Side-chain swaps in a nanobody against an acyl carrier protein

The target was the acyl carrier protein of a Saprospiraceae bacterium.

Target sequence: MKTHILQYLSYILGRPAQQIYSSDSLENDLQLDSIDRMDLIFKLENMFGVELSADEIEKVNTVDDLCFAFEHSHSLLTH

Starting nanobody, numbered sequentially along the chain: QVKLQESGGGLVQPGGSLRLSCASSVPILSFNIVGWYRQAPGKQRELVAGIIRWGLIIYADSVKGRFTISRDDAKNTVFLQMNSLTTEDTAVYYCNARNLRFFITDQYWGQGTQVTVSS

Folding the sequences together gives this model.
Amino acid sequence: MKTHILQYLSYILGRPAQQIYSSDSLENDLQLDSIDRMDLIFKLENMFGVELSADEIEKVNTVDDLCFAFEHSHSLLTH
Amino acid sequence: QVKLQESGGGLVQPGGSLRLSCASSVPILSFNIVGWYRQAPGKQRELVAGIIRWGLIIYADSVKGRFTISRDDAKNTVFLQMNSLTTEDTAVYYCNARNLRFFITDQYWGQGTQVTVSS
């Protein structure tokens, strides 16, 4: 899951995946505005077949937060 | 081909109002996100307002309380009501729309409409 997220970020940013760090802020380090961030989340929801809650979306600030949100949401669907 | 056409820009005095329109060649409902960006001379393009899924609205801090985004699905049109304009609002305003069709971010942009706030 994390690998697919990094590959997608690499594609949309035009930057090698190894230059995208878990601690990177989506807004400040990757320069994605509030609408870019929501677009990214919606595209990943569509990719993974999950839907994040408003609370989960609000907590997504870094690459690591993004990966955690989708990994956690996917795990809940199995239970 | 999706086409977005802005209108309603012009010259206005500080404290004045303008209403921008963005007409879409396809139903606005076909987009997951619609919104407005602006670019002032010598500055980066910046988000002004957006409507995302279920009608949730996002505004830039600099325009909250002064600008209102809305849409009319029957007219395939997105609006930006701009009140209490200042010279800092002078920019080219662009309509933006996005959908979920592919992994690739499909974004559509209008040609822009000039808003000038000047005495």

All structures and changes in binding described here were computed, not measured.

The first candidate carried R98I+F103I, both in the binder's CDR3 loop. Arg98 had formed salt bridges with the target's Asp36 and Asp39, while Phe103 had rested against target Tyr8 and Met47, with a backbone hydrogen bond to Tyr8. With these swaps in place, the binder was predicted to bind far worse than the starting design, and no reliable pose emerged. Isoleucine cannot pair with a carboxylate, so the lost charge was a plausible cause, though the lost aromatic ring could also have mattered.

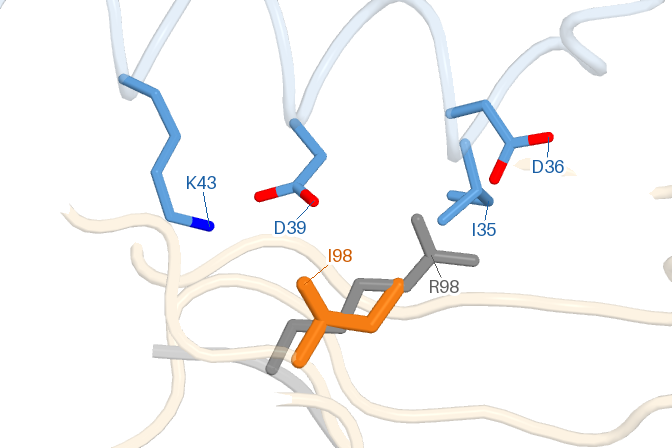
R98I laid onto the earlier pose near target Ile35, Asp36, Asp39 and Lys43, with the old side chain gray, the new one orange and target residues blue. Here and below, any dashes link polar atoms that lie close in one sampled model; the text counts only contacts that most of the models share.

The next candidate, I52L+R98Y, again replaced the arginine, along with CDR2 residue Ile52, which had packed against the target's Met38 and Phe42. In the presence of these swaps, predicted binding appeared greatly diminished. The binder could not be placed with confidence. Tyrosine can donate a hydrogen bond but offers the aspartates no positive charge, which may have been the problem; the leucine's share was unknown.

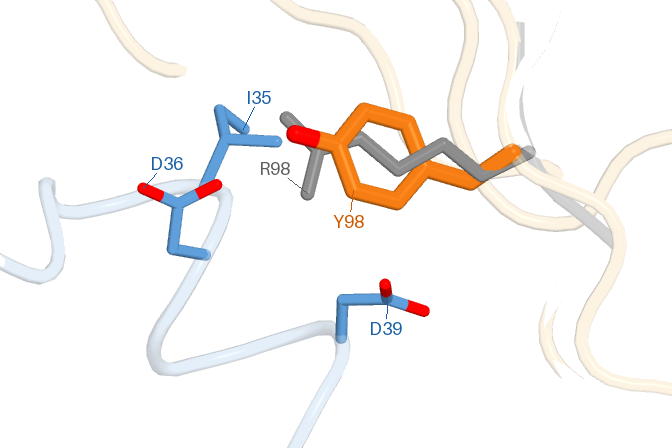
R98Y laid onto the earlier pose, near target Ile35, Asp36 and Asp39.

F102P changed a CDR3 residue that had only grazed the target's Lys43. With this swap, the binder was expected to grip the target better, and it became the best design so far. Pro102 packed against target Tyr8 and Met47 and made a backbone hydrogen bond to Tyr8, taking over the role of Phe103, which shifted to target Tyr11. Binder Ile104 gained a backbone hydrogen bond to Tyr11, although Arg53 lost its salt bridge to target Glu51. Proline restricts the backbone and probably favored a loop shape suited to this nonpolar patch.

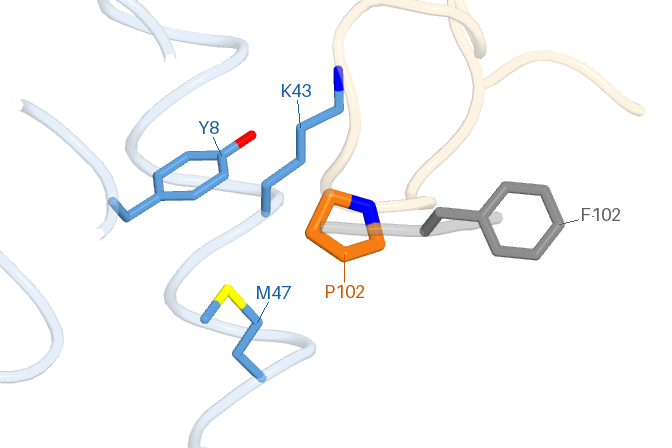
F102P with target Tyr8, Lys43 and Met47.

R53Q+F103Y was made on that design. In CDR2, Arg53 had lain against the target's Phe42 and paired with its Glu45, while Phe103 had leaned on target Tyr11. The model estimated that the swaps sharply diminished binding, and it found no trustworthy pose. Neutral glutamine may have left the acidic patch without a partner, or the added hydroxyl may have fitted poorly.

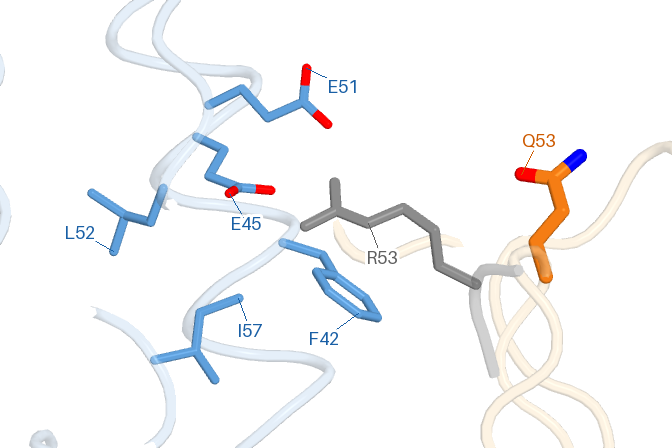
R53Q laid onto the earlier pose, near target Phe42, Glu45, Glu51, Leu52 and Ile57.

R101E reversed the charge of a CDR3 residue whose backbone had hydrogen-bonded to the target's Lys43. Introducing it lowered the predicted affinity. Glu101 merely brushed Lys43 and formed no salt bridge with it. Binder Asn32, Ile33 and Trp54 gained contacts, but the salt bridges from Arg53 to target Glu45 and from Arg98 to target Asp39 disappeared. The gains apparently did not offset the losses, and the swap was set aside.

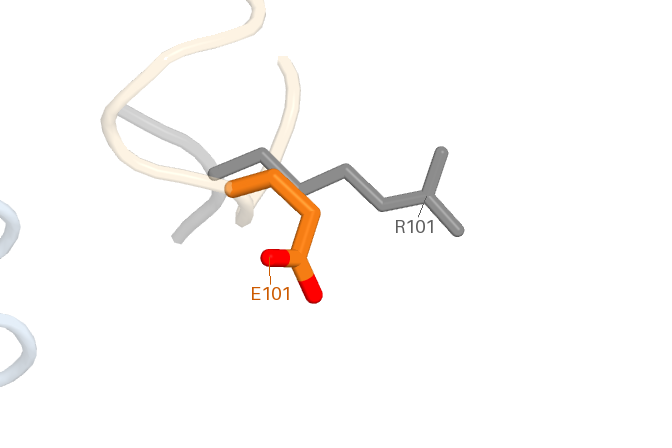
R101E, with no target residue close enough to be drawn.

I52T+W54R altered CDR2, where Ile52 had packed against the target's Met38 and Phe42 and Trp54 had scarcely reached its Glu51. The computed verdict was improved binding, making this the best design so far. Thr52 kept only the Phe42 contact. Arg54 lay against Phe42, formed salt bridges with target Glu45 and Glu51, and hydrogen-bonded to the backbone of target Leu52. Binder Asn32 gained a hydrogen bond to target Asp39, while Arg53 gave up Glu45 and Arg98 lost its salt bridge to Asp39. Arginine's long stem and charged tip seemed well matched to an aromatic ring flanked by acids, though neither swap was tested alone.

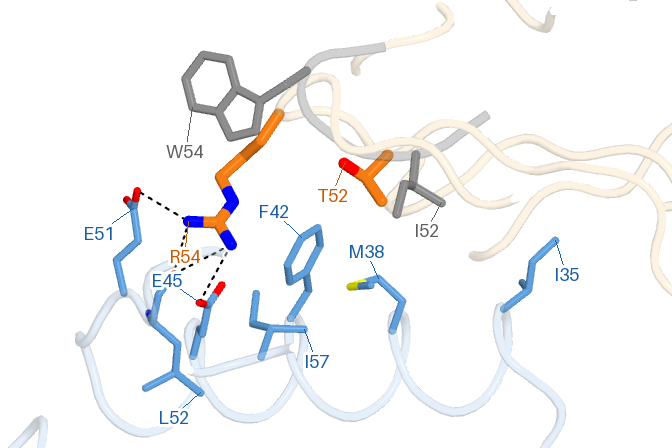
I52T+W54R with target Met38, Phe42, Glu45, Glu51 and Leu52.

R98W+L100G followed in CDR3. Arg98 now packed against the target's Ile35 and Asp39 and paired with Asp36, and Leu100 lay at the fringe of target Lys43 and Asn46. With these swaps, the binder was predicted to bind far worse. Trp98 touched the same residues without the salt bridge, and Gly100 made a backbone hydrogen bond to Asn46. Framework residues Tyr37 and Leu47 lost their packing on target Asp33 and Ser34, respectively. Bulk probably could not substitute for charge, and glycine may also have loosened the loop.

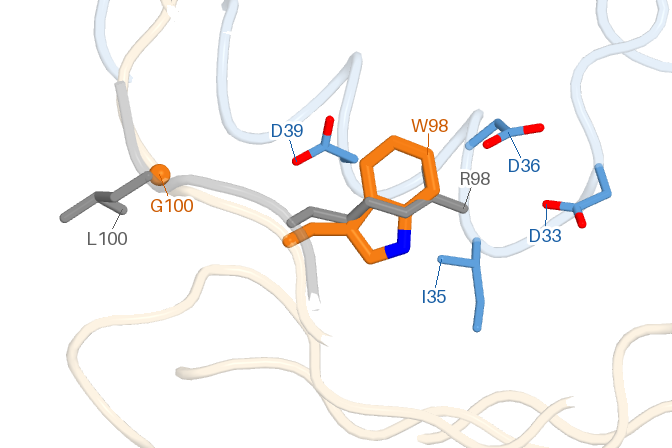
R98W+L100G with target Asp33, Ile35, Asp36 and Asp39.

In I33D+G50A, the residues replaced were Ile33 of CDR1, which had nestled against the target's Ile35, Met38 and Asp39, and Gly50 of CDR2, which had lightly touched Ile35. Modelled binding appeared severely diminished, with no dependable pose. An aspartate beside nonpolar side chains and another aspartate would probably be both poorly solvated and repelled. The alanine's methyl group may have added crowding.

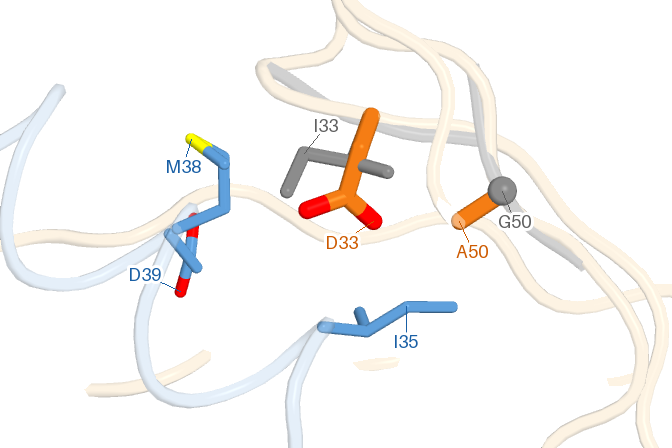
I33D+G50A laid onto the earlier pose, near target Ile35, Met38 and Asp39.

L100I+R101E changed CDR3 residues that were then only marginally in contact, Leu100 with the target's Lys43 and Asn46, and Arg101 with Lys43. The binder was expected to grip the target better, and this became the best design so far. Both new residues remained peripheral. Binder Arg53 regained target Phe42 as Leu56 left it, while Pro102 lost its packing on target Tyr8 and Phe103 its backbone hydrogen bond to target Tyr11. These contacts did not explain the gain. Since R101E alone had hurt an earlier design, its effect may have depended on Ile100 or the altered CDR2.

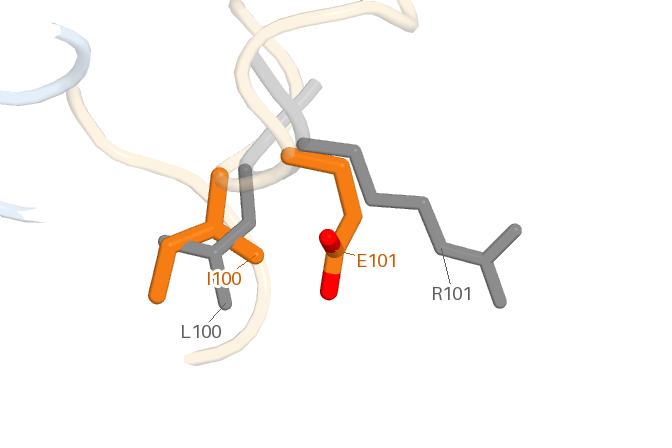
L100I+R101E, with no target residue close enough to be drawn.

G50I+R54P replaced the glycine next to the target's Ile35 and the arginine that paired with its Glu45 and Glu51. The model estimated a large loss of binding. Ile50 packed against Ile35, but Pro54 retained only target Phe42. The hydrogen bonds from binder Tyr37 to target Asp33 and from binder Asn32 to target Asp39 also vanished. Losing the salt bridges was probably costly, and the larger residue at position 50 may have displaced the framework.

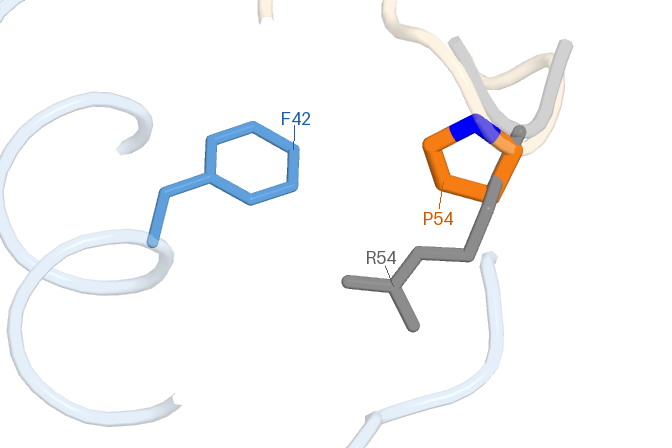
R54P near target Phe42, with the old binder laid onto the new pose.

I104L exchanged a CDR3 residue that just skimmed the target's Lys43. Introducing it kept the predicted affinity about the same, so it was not adopted. Leu104 was equally peripheral, which probably explained the tolerance. Binder Pro102 recovered its packing on target Tyr8, and Phe103 its backbone hydrogen bond to target Tyr11, without evident benefit.

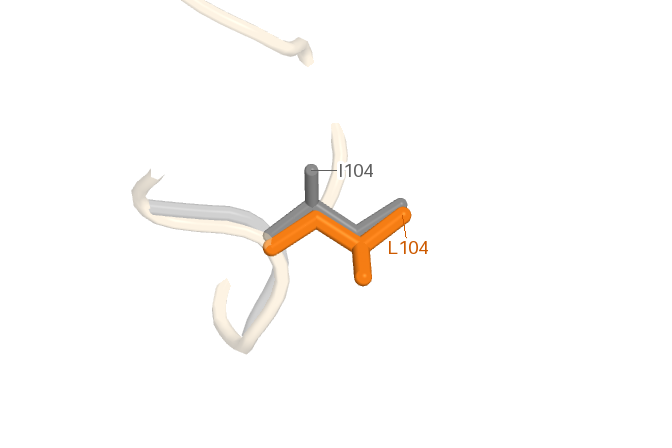
I104L, with no target residue close enough to be drawn.

R98K kept the positive charge at the position that paired with the target's Asp36 and lay against Ile35 and Asp39. The computed verdict was worsened binding. Lys98 preserved those contacts, and the same Pro102 and Phe103 contacts returned, so the contacts did not account for the decline. Arginine's broad, flat guanidinium group may suit the neighboring aspartates better than lysine's compact amine.

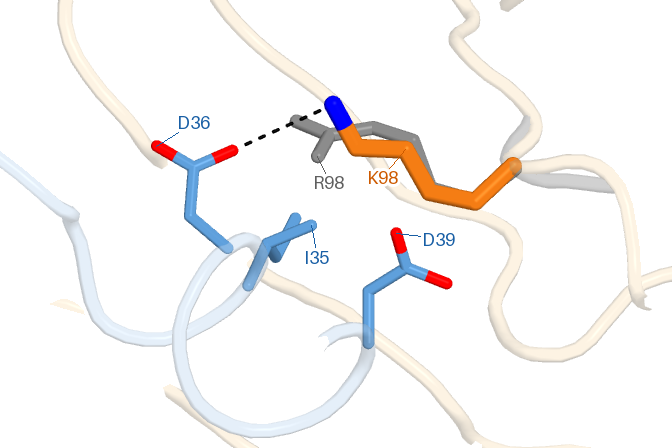
R98K with target Ile35, Asp36 and Asp39.

I33P replaced the CDR1 isoleucine lying against the target's Ile35, Met38 and Asp39. With it in place, the binder was predicted to bind worse. Pro33 no longer reached Ile35, and binder Asn32 lost its hydrogen bond to Asp39, although Arg98 regained a salt bridge there. Proline probably filled the space less well and may have distorted the neighboring backbone.

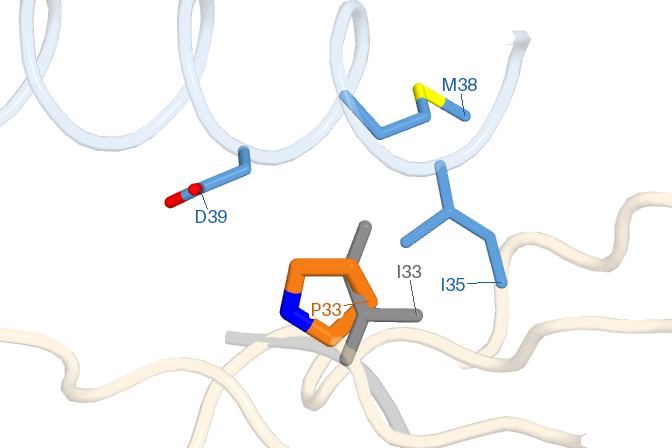
I33P with target Ile35, Met38 and Asp39.

I57E+I104L combined a swap at CDR2 residue Ile57, which had no lasting target contact, with the earlier one at the edge of the target's Lys43. Modelled binding appeared essentially unaffected, and the pair was not kept. Glu57 stayed clear of the target and Leu104 remained marginal, probably explaining the indifference. Small CDR3 gains accompanied the loss of binder Arg53's packing on target Phe42 and Arg54's hydrogen bond to target Leu52.

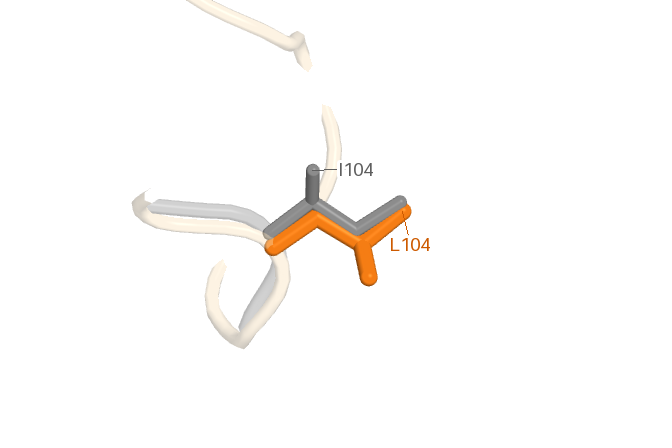
I104L, with no target residue close enough to be drawn.

N99H changed a CDR3 residue whose backbone hydrogen-bonded to the target's Lys43. The binder was expected to grip the target about as well as before, and the swap was left out. His99 kept the bond, as was reasonable for a main-chain interaction, though binder Pro102 slipped away from Lys43.

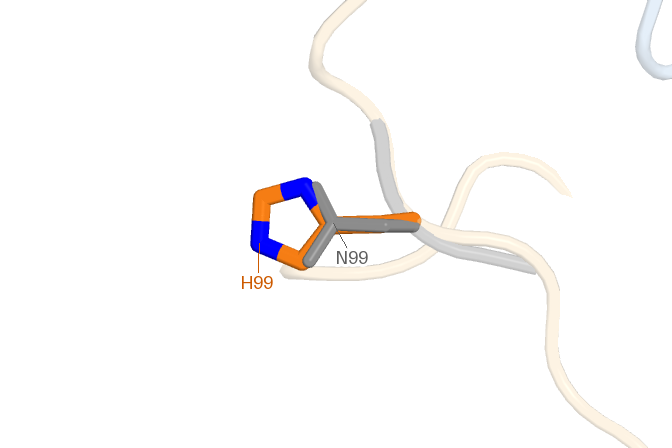
N99H, with no target residue close enough to be drawn.

I58V shortened a CDR2 side chain that had packed against the target's Ser34, Ile35 and Met38. The model estimated little change in binding, so the best design so far stood. Val58 reached only Ser34, but binder Thr52 and Leu56 made contact with Met38, perhaps compensating.

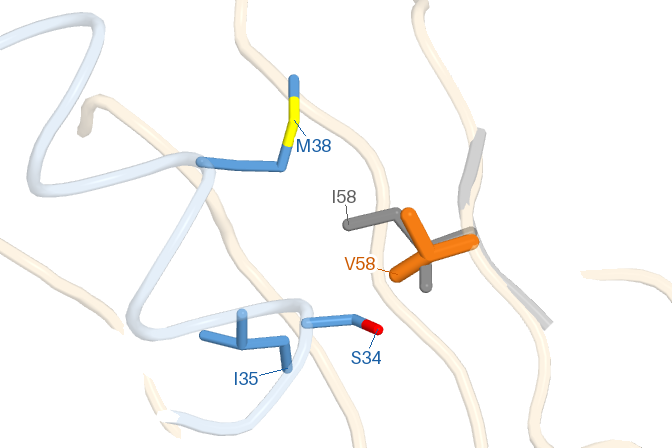
I58V with target Ser34, Ile35 and Met38.

The best design overall carried I52T+W54R+L100I+R101E+F102P. It had a confidently modelled interface and was predicted to bind far better than the starting nanobody.

Final sequence: QVKLQESGGGLVQPGGSLRLSCASSVPILSFNIVGWYRQAPGKQRELVAGITRRGLIIYADSVKGRFTISRDDAKNTVFLQMNSLTTEDTAVYYCNARNIEPFITDQYWGQGTQVTVSS

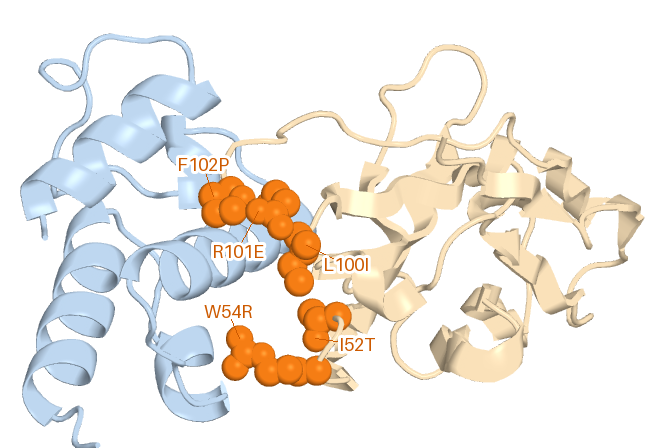
The final complex, with the target pale blue, the binder pale orange and the side chains that differ from the start shown as orange spheres.

The predictions favored a binder that covered the target's nonpolar residues and met the adjacent acids with arginine. Arg98 served target Asp36, and Arg54, introduced together with Thr52, served Glu45 and Glu51 while joining Arg53 against Phe42. Nonpolar Ile33 suited target Ile35 and Met38, supported by Leu47 and Ile58, while Asn32 and Tyr37 supplied hydrogen bonds to target Asp39 and Asp33. In CDR3, proline was favored at position 102, beside target Tyr8 and Met47, with aromatic Phe103 against Tyr8 and Tyr11. Binder positions 57, 58, 99 and 104 tolerated the swaps tried. The predictions argued against replacing Arg98, even with lysine, and against proline at position 33. Less certainly, because the swaps came in pairs, they disfavored an acid at position 33, enlarging Gly50, and removing the positive charge at position 53 or 54.